# Editing a minibinder against a fimbrial protein

The target is a fimbrial protein from Xanthomonadaceae.

Target sequence: MFLTASVLIAMSGPADALQWFSGRVTSIEATYMPARIPFRLSEGNTACPIGKALNWANPSVDNNKAIYAALMTSLTTGKRINFVIEDNDVTCTGRFIYLED

Starting binder: SDHVSEDFLEEIKKMSKKELKEFAAWLKAMIKLAKGAIKGNQKELKRLQKSGDKSKKALKEMKELKMEIKTTKNLLKQLKLNYKAYMAQINS

Every structure and binding outcome described here is computed rather than measured.

## T72->G

Binder T72, in helix 3, rests against target T76. What happens when it becomes glycine?

Prediction: Predicted affinity decreases sharply, and the binder cannot be placed reliably on the target. Glycine removes the contacting side chain and tends to loosen helices; either effect could be responsible.

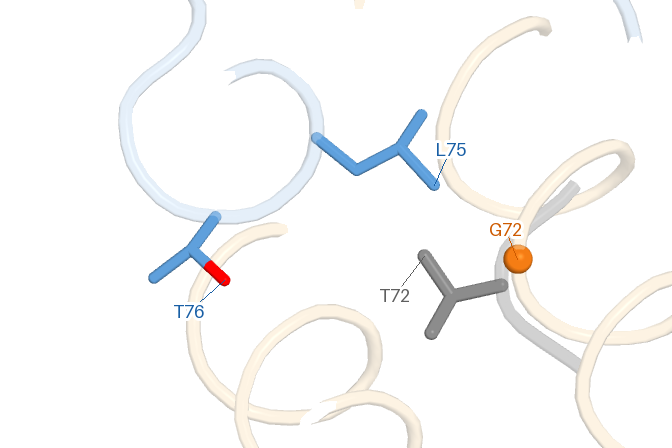
T72->G beside target L75 and T76, with the old side chain gray, the new residue orange and target residues blue. Dashes in these pictures mark polar contacts in a single prediction; the discussion ignores those that don't recur across predictions.

## F23->Y and A37->I

In binder helix 2, F23 touches target M33, P34 and K65, while A37 meets target T76. How do tyrosine and isoleucine fare in their places?

Prediction: The pair brings a large decrease in predicted affinity, with no dependable binding arrangement. Both edits add bulk and may crowd the interface, but their effects cannot be separated.

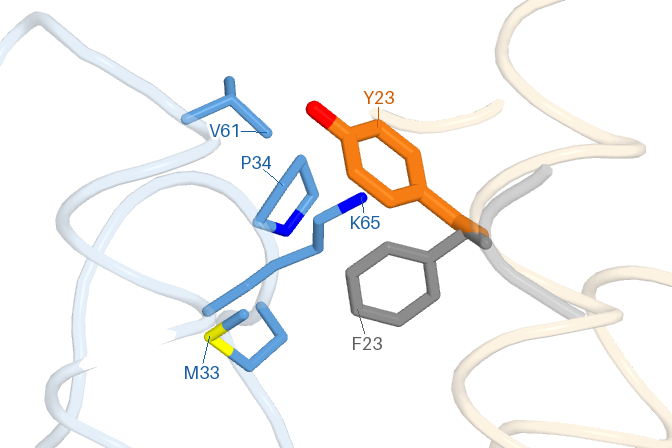
F23->Y with target M33, P34, V61 and K65.

## N41->G

Binder N41, in helix 2, hydrogen-bonds to the backbone of target T76. What does glycine do here?

Prediction: Predicted affinity decreases steeply, and the binder's position becomes uncertain. The asparagine probably anchors this end of the helix, although glycine's flexibility may also matter.

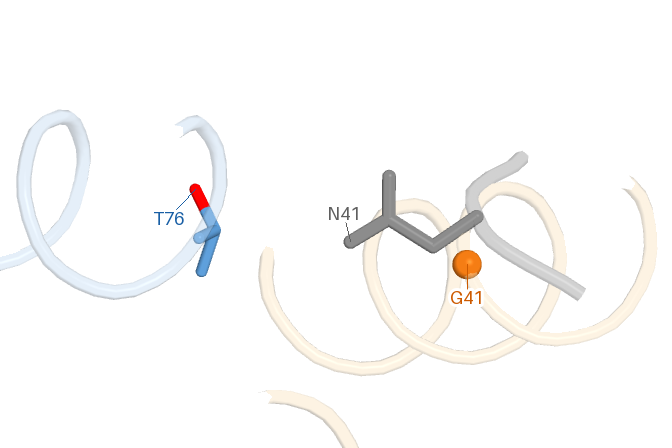
N41->G next to target T76.

## M30->V and T72->V

Binder M30, in helix 2, lies against target M72, and binder T72 against target T76. What if both become valine?

Prediction: A large decrease in predicted affinity follows, without a convincing complex. Valine shortens position 30 and removes the hydroxyl at 72, and either change might disturb the fit.

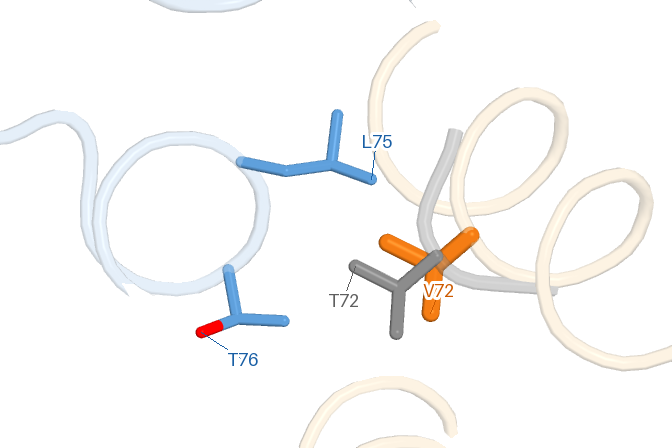
T72->V near target L75 and T76.

## D2->N and M30->G

Binder D2 sits in a loop with no consistent target contact, whereas binder M30 touches target M72. How does the design respond to asparagine at 2 and glycine at 30?

Prediction: Predicted affinity decreases, and the binding geometry is unresolved. Glycine within an interface helix seems the likelier cause, though neither edit is tested alone.

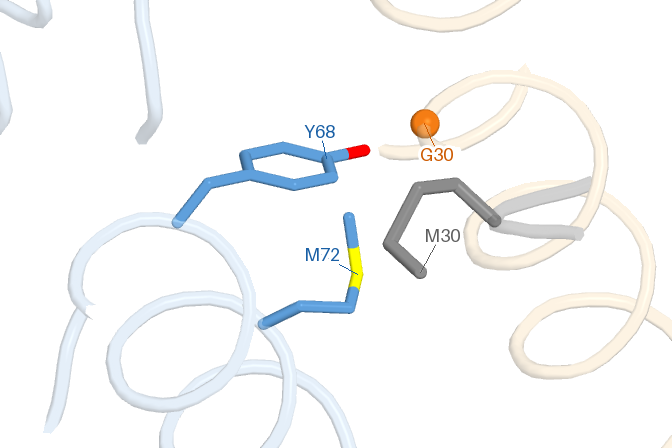
M30->G with target Y68 and M72.

## W26->L and L79->Y

Binder W26, in helix 2, spans target M33, K65 and Y68; binder L79, in helix 3, also meets that tyrosine. What comes of leucine at 26 and tyrosine at 79?

Prediction: Predicted affinity decreases greatly, leaving no trustworthy placement. Leucine may cover too little of the surface under the tryptophan, or the new tyrosine may crowd target Y68.

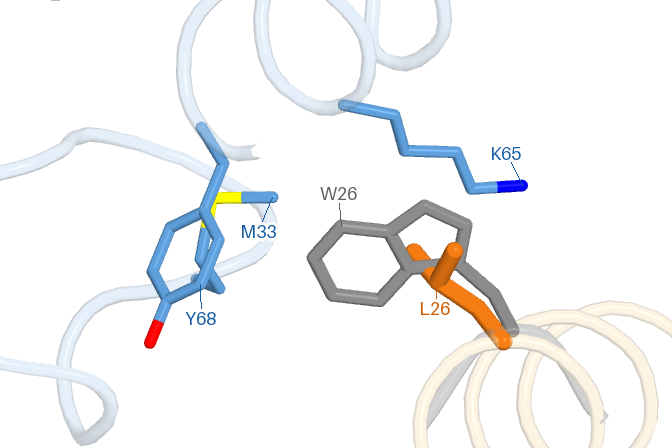
W26->L overlaid on the earlier design's pose, with target M33, K65 and Y68.

## E68->K

Binder E68, in helix 3, touches target T76 and T77 and hydrogen-bonds to the backbone of target G78. What does reversing its charge do?

Prediction: Predicted affinity stays about the same, so the starting binder remains the best design so far. The lysine bonds to the backbone of target T77 instead. Elsewhere, binder F23 reaches target V61, and binder T71 leaves target L75. Charge at position 68 appears to matter little.

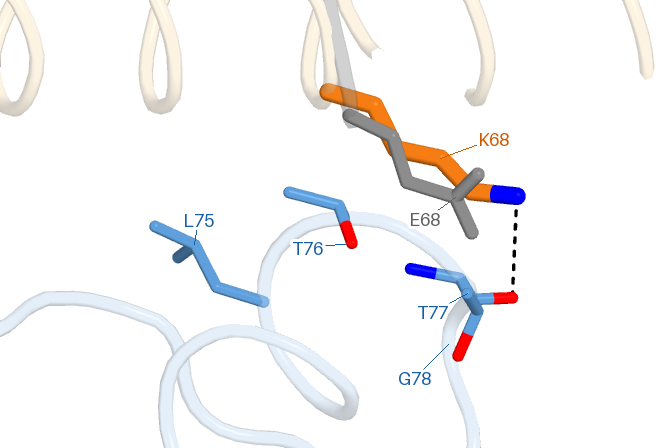
E68->K alongside target L75, T76, T77 and G78.

## T72->F and L75->Q

Binder T72 contacts target T76, and binder L75, one turn along helix 3, sits among target I28, M72 and L75. What is the effect of phenylalanine at 72 with glutamine at 75?

Prediction: There is a steep decrease in predicted affinity, and no reliable complex emerges. The ring may be too large, or the polar amide may suit the hydrophobic patch poorly.

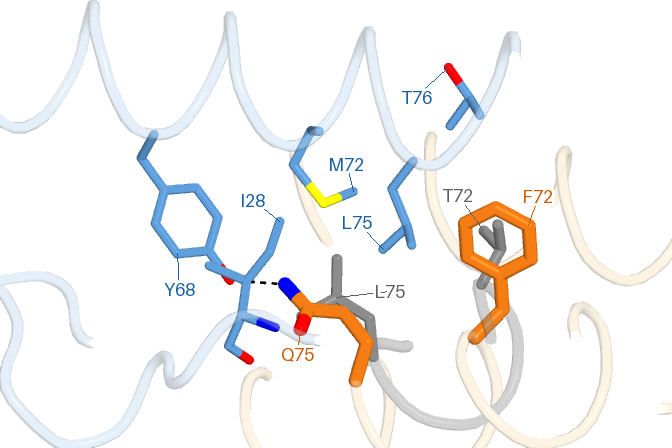
L75->Q and T72->F with target I28, Y68, M72, L75 and T76.

## W26->D and M30->W

Binder W26 covers target M33, K65 and Y68, while binder M30 meets target M72. What happens with aspartate at 26 and tryptophan at 30?

Prediction: Predicted affinity decreases heavily, with the binder's placement in doubt. Burying a charge in place of a broad ring is probably costly, and the new tryptophan may not fit.

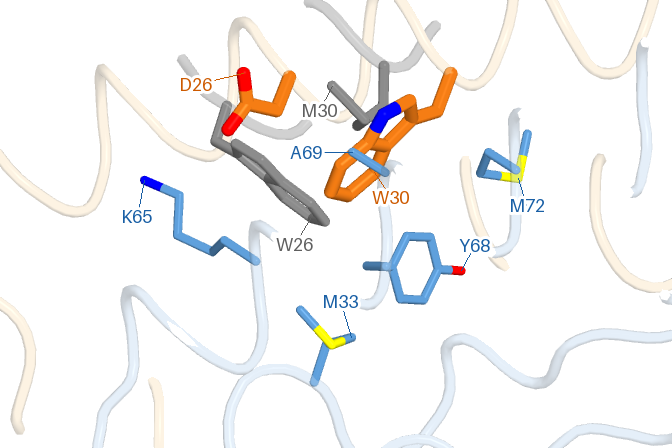
W26->D and M30->W with target M33, K65, Y68, A69 and M72.

## S5->P and T71->G

Binder S5, in a loop, has no regular target partner; binder T71, in helix 3, leans on target L75. How do proline at 5 and glycine at 71 compare?

Prediction: Predicted affinity increases, and both edits are carried forward. The proline lies against target T31 and Y32, the glycine only grazes target T26 and L75, and binder L79 picks up target A30. Proline may steady the binder's loop against the target's, but the gain belongs to the pair.

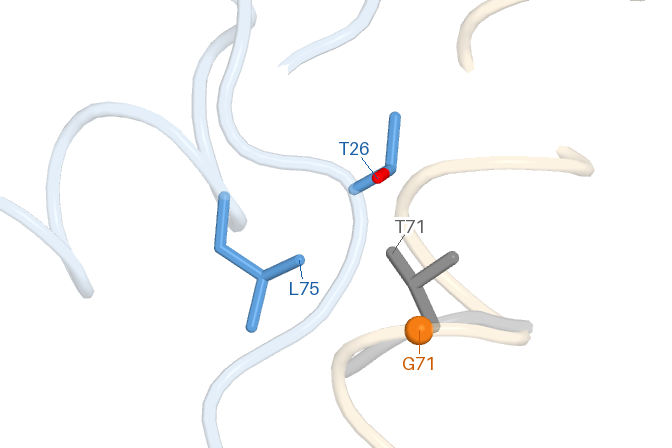
T71->G near target T26 and L75.

## M30->Q

In the best design so far, binder M30 still contacts target M72. What if glutamine replaces it?

Prediction: Predicted affinity increases greatly, and the edit is kept. The glutamine rests on target Y68 instead, while binder F8 gains target P34 and binder Q78 gains target T31. A similarly long but more polar side chain may let the binder settle closer to that target loop, though the contacts do not fully explain so large a gain.

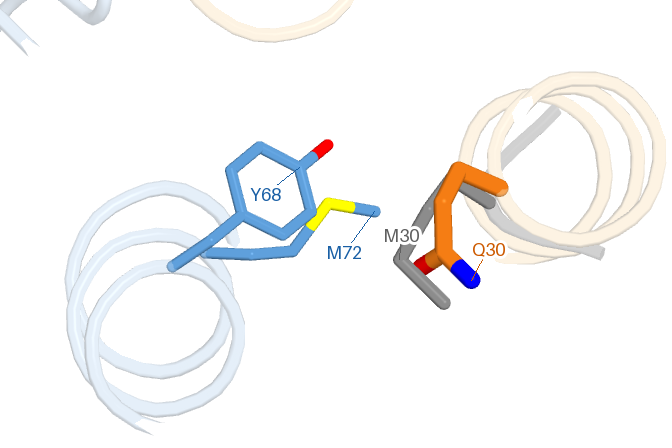
M30->Q beside target Y68 and M72.

## F23->W and L75->Q

Binder F23 touches target M33, P34 and K65; binder L75 now contacts target I28, Y68, M72 and L75. What follows from tryptophan at 23 and glutamine at 75?

Prediction: The variant shows a large decrease in predicted affinity. Both positions keep their partners, the tryptophan adds target V61, and the glutamine hydrogen-bonds to target Y68. Binder P5 gains target T31, but binder Q78 loses it, and binder F8 loses target M33 and P34. Burying the amide may cost more than its bond repays, which fits both variants with L75->Q, although neither isolates it.

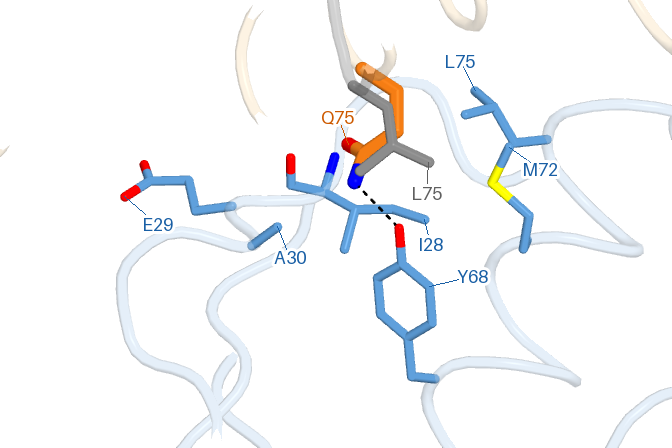
L75->Q among target I28, E29, A30, Y68, M72 and L75.

## E68->Q and Q78->D

Binder E68 contacts target T76 and T77 and bonds to the backbone of G78. Binder Q78, also in helix 3, hydrogen-bonds to the target backbone at I28 and A30 and touches E29, A30 and T31. What do glutamine at 68 and aspartate at 78 change?

Prediction: An increase in predicted affinity makes this the best design so far. Binder Q68 keeps both threonine contacts without the hydrogen bond. Binder D78 retains the bond to target A30 and touches A30 and T31, while binder F8 loses target P34. These contact losses do not explain the gain, and neither edit can take sole credit.

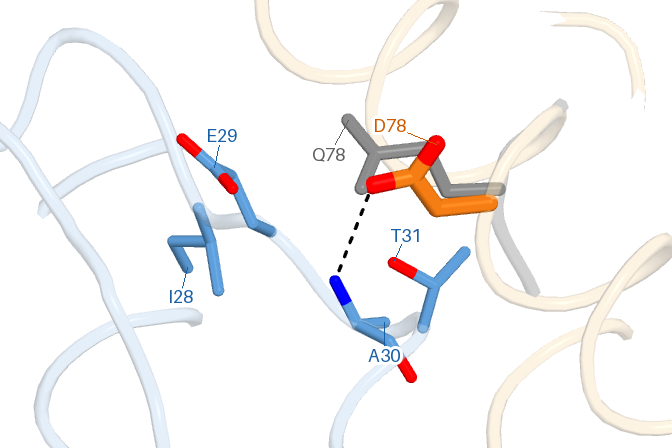
Q78->D with target I28, E29, A30 and T31.

## F8->L and Q30->L

Binder F8, in helix 1, lies across target T31, Y32, M33 and A35, and binder Q30 meets target Y68. How does leucine fare at both positions?

Prediction: Predicted affinity decreases sharply. Binder L8 reaches only target T31, while binder L30 touches target Y68 and M72. Binder P5 gains target T31 as binder V4 loses it. Also gone are the salt bridge from binder E64 to target R24 and the bond from binder D78 to target A30. Such scattered losses suggest that one or both edits shift the binder.

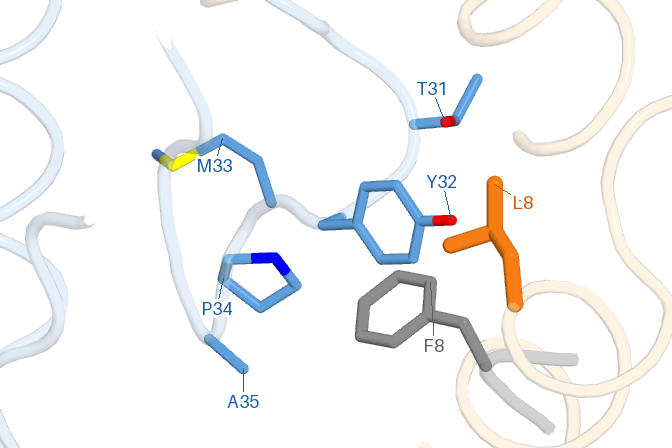
F8->L along target T31, Y32, M33, P34 and A35.

## P5->W and D78->W

Binder P5 touches target Y32; binder D78 contacts target A30 and T31 and bonds to the A30 backbone. What if each becomes tryptophan?

Prediction: The decrease in predicted affinity is large, and the binder finds no convincing position. There may be too little room beside the target loop for one or both rings.

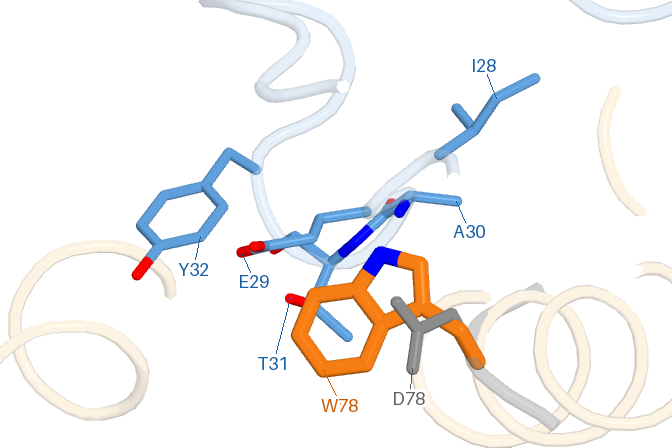
D78->W overlaid on the earlier design's pose, with target I28, E29, A30, T31 and Y32.

## F8->Q

Binder F8 covers target T31, Y32, M33 and A35. What does glutamine do in its place?

Prediction: Predicted affinity increases, and the edit is retained. The glutamine still touches target T31 and Y32 and hydrogen-bonds to the backbone of target M33. Binder D7 also gains a salt bridge with target R36. The loop's backbone probably rewards a polar partner, which neither phenylalanine nor leucine offers.

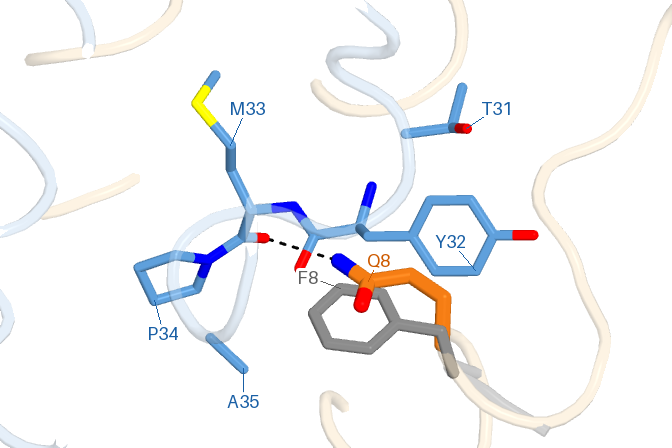
F8->Q beside target T31, Y32, M33, P34 and A35.

## What this target wants from a binder

The best design overall carries S5->P, F8->Q, M30->Q, E68->Q, T71->G and Q78->D, with a large increase in predicted affinity over the start and a confidently modelled interface.

Final binder: SDHVPEDQLEEIKKMSKKELKEFAAWLKAQIKLAKGAIKGNQKELKRLQKSGDKSKKALKEMKELKMQIKGTKNLLKDLKLNYKAYMAQINS

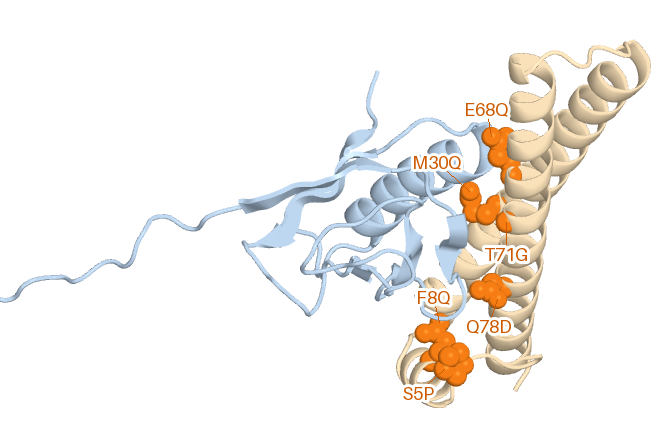
The final complex, with the target pale blue, the binder pale orange and side chains that differ from the start as orange spheres.

The predictions favor a hydrophobic center: binder F23 and W26 over target M33 and K65, and binder L75 against target I28, Y68 and L75, though these positions are edited only in pairs. Beside them, glutamine at binder position 30, facing target Y68, is strongly preferred to methionine.

Along the target loop from A30 to M33, they favor polar residues that bond to the backbone, such as binder Q8, D78 and the unedited N82, with P5 resting nearby. Around target T76, they favor keeping compact binder residues: A37, N41 and T72. Binder position 68 accepts long polar side chains regardless of charge.

The predictions argue against glycine at binder positions 41 and 72. Less certainly, because the edits come paired, they also discourage smaller side chains at 26 and 30, a polar one at 75, and extra bulk at 5, 23, 30, 37, 72, 78 or 79.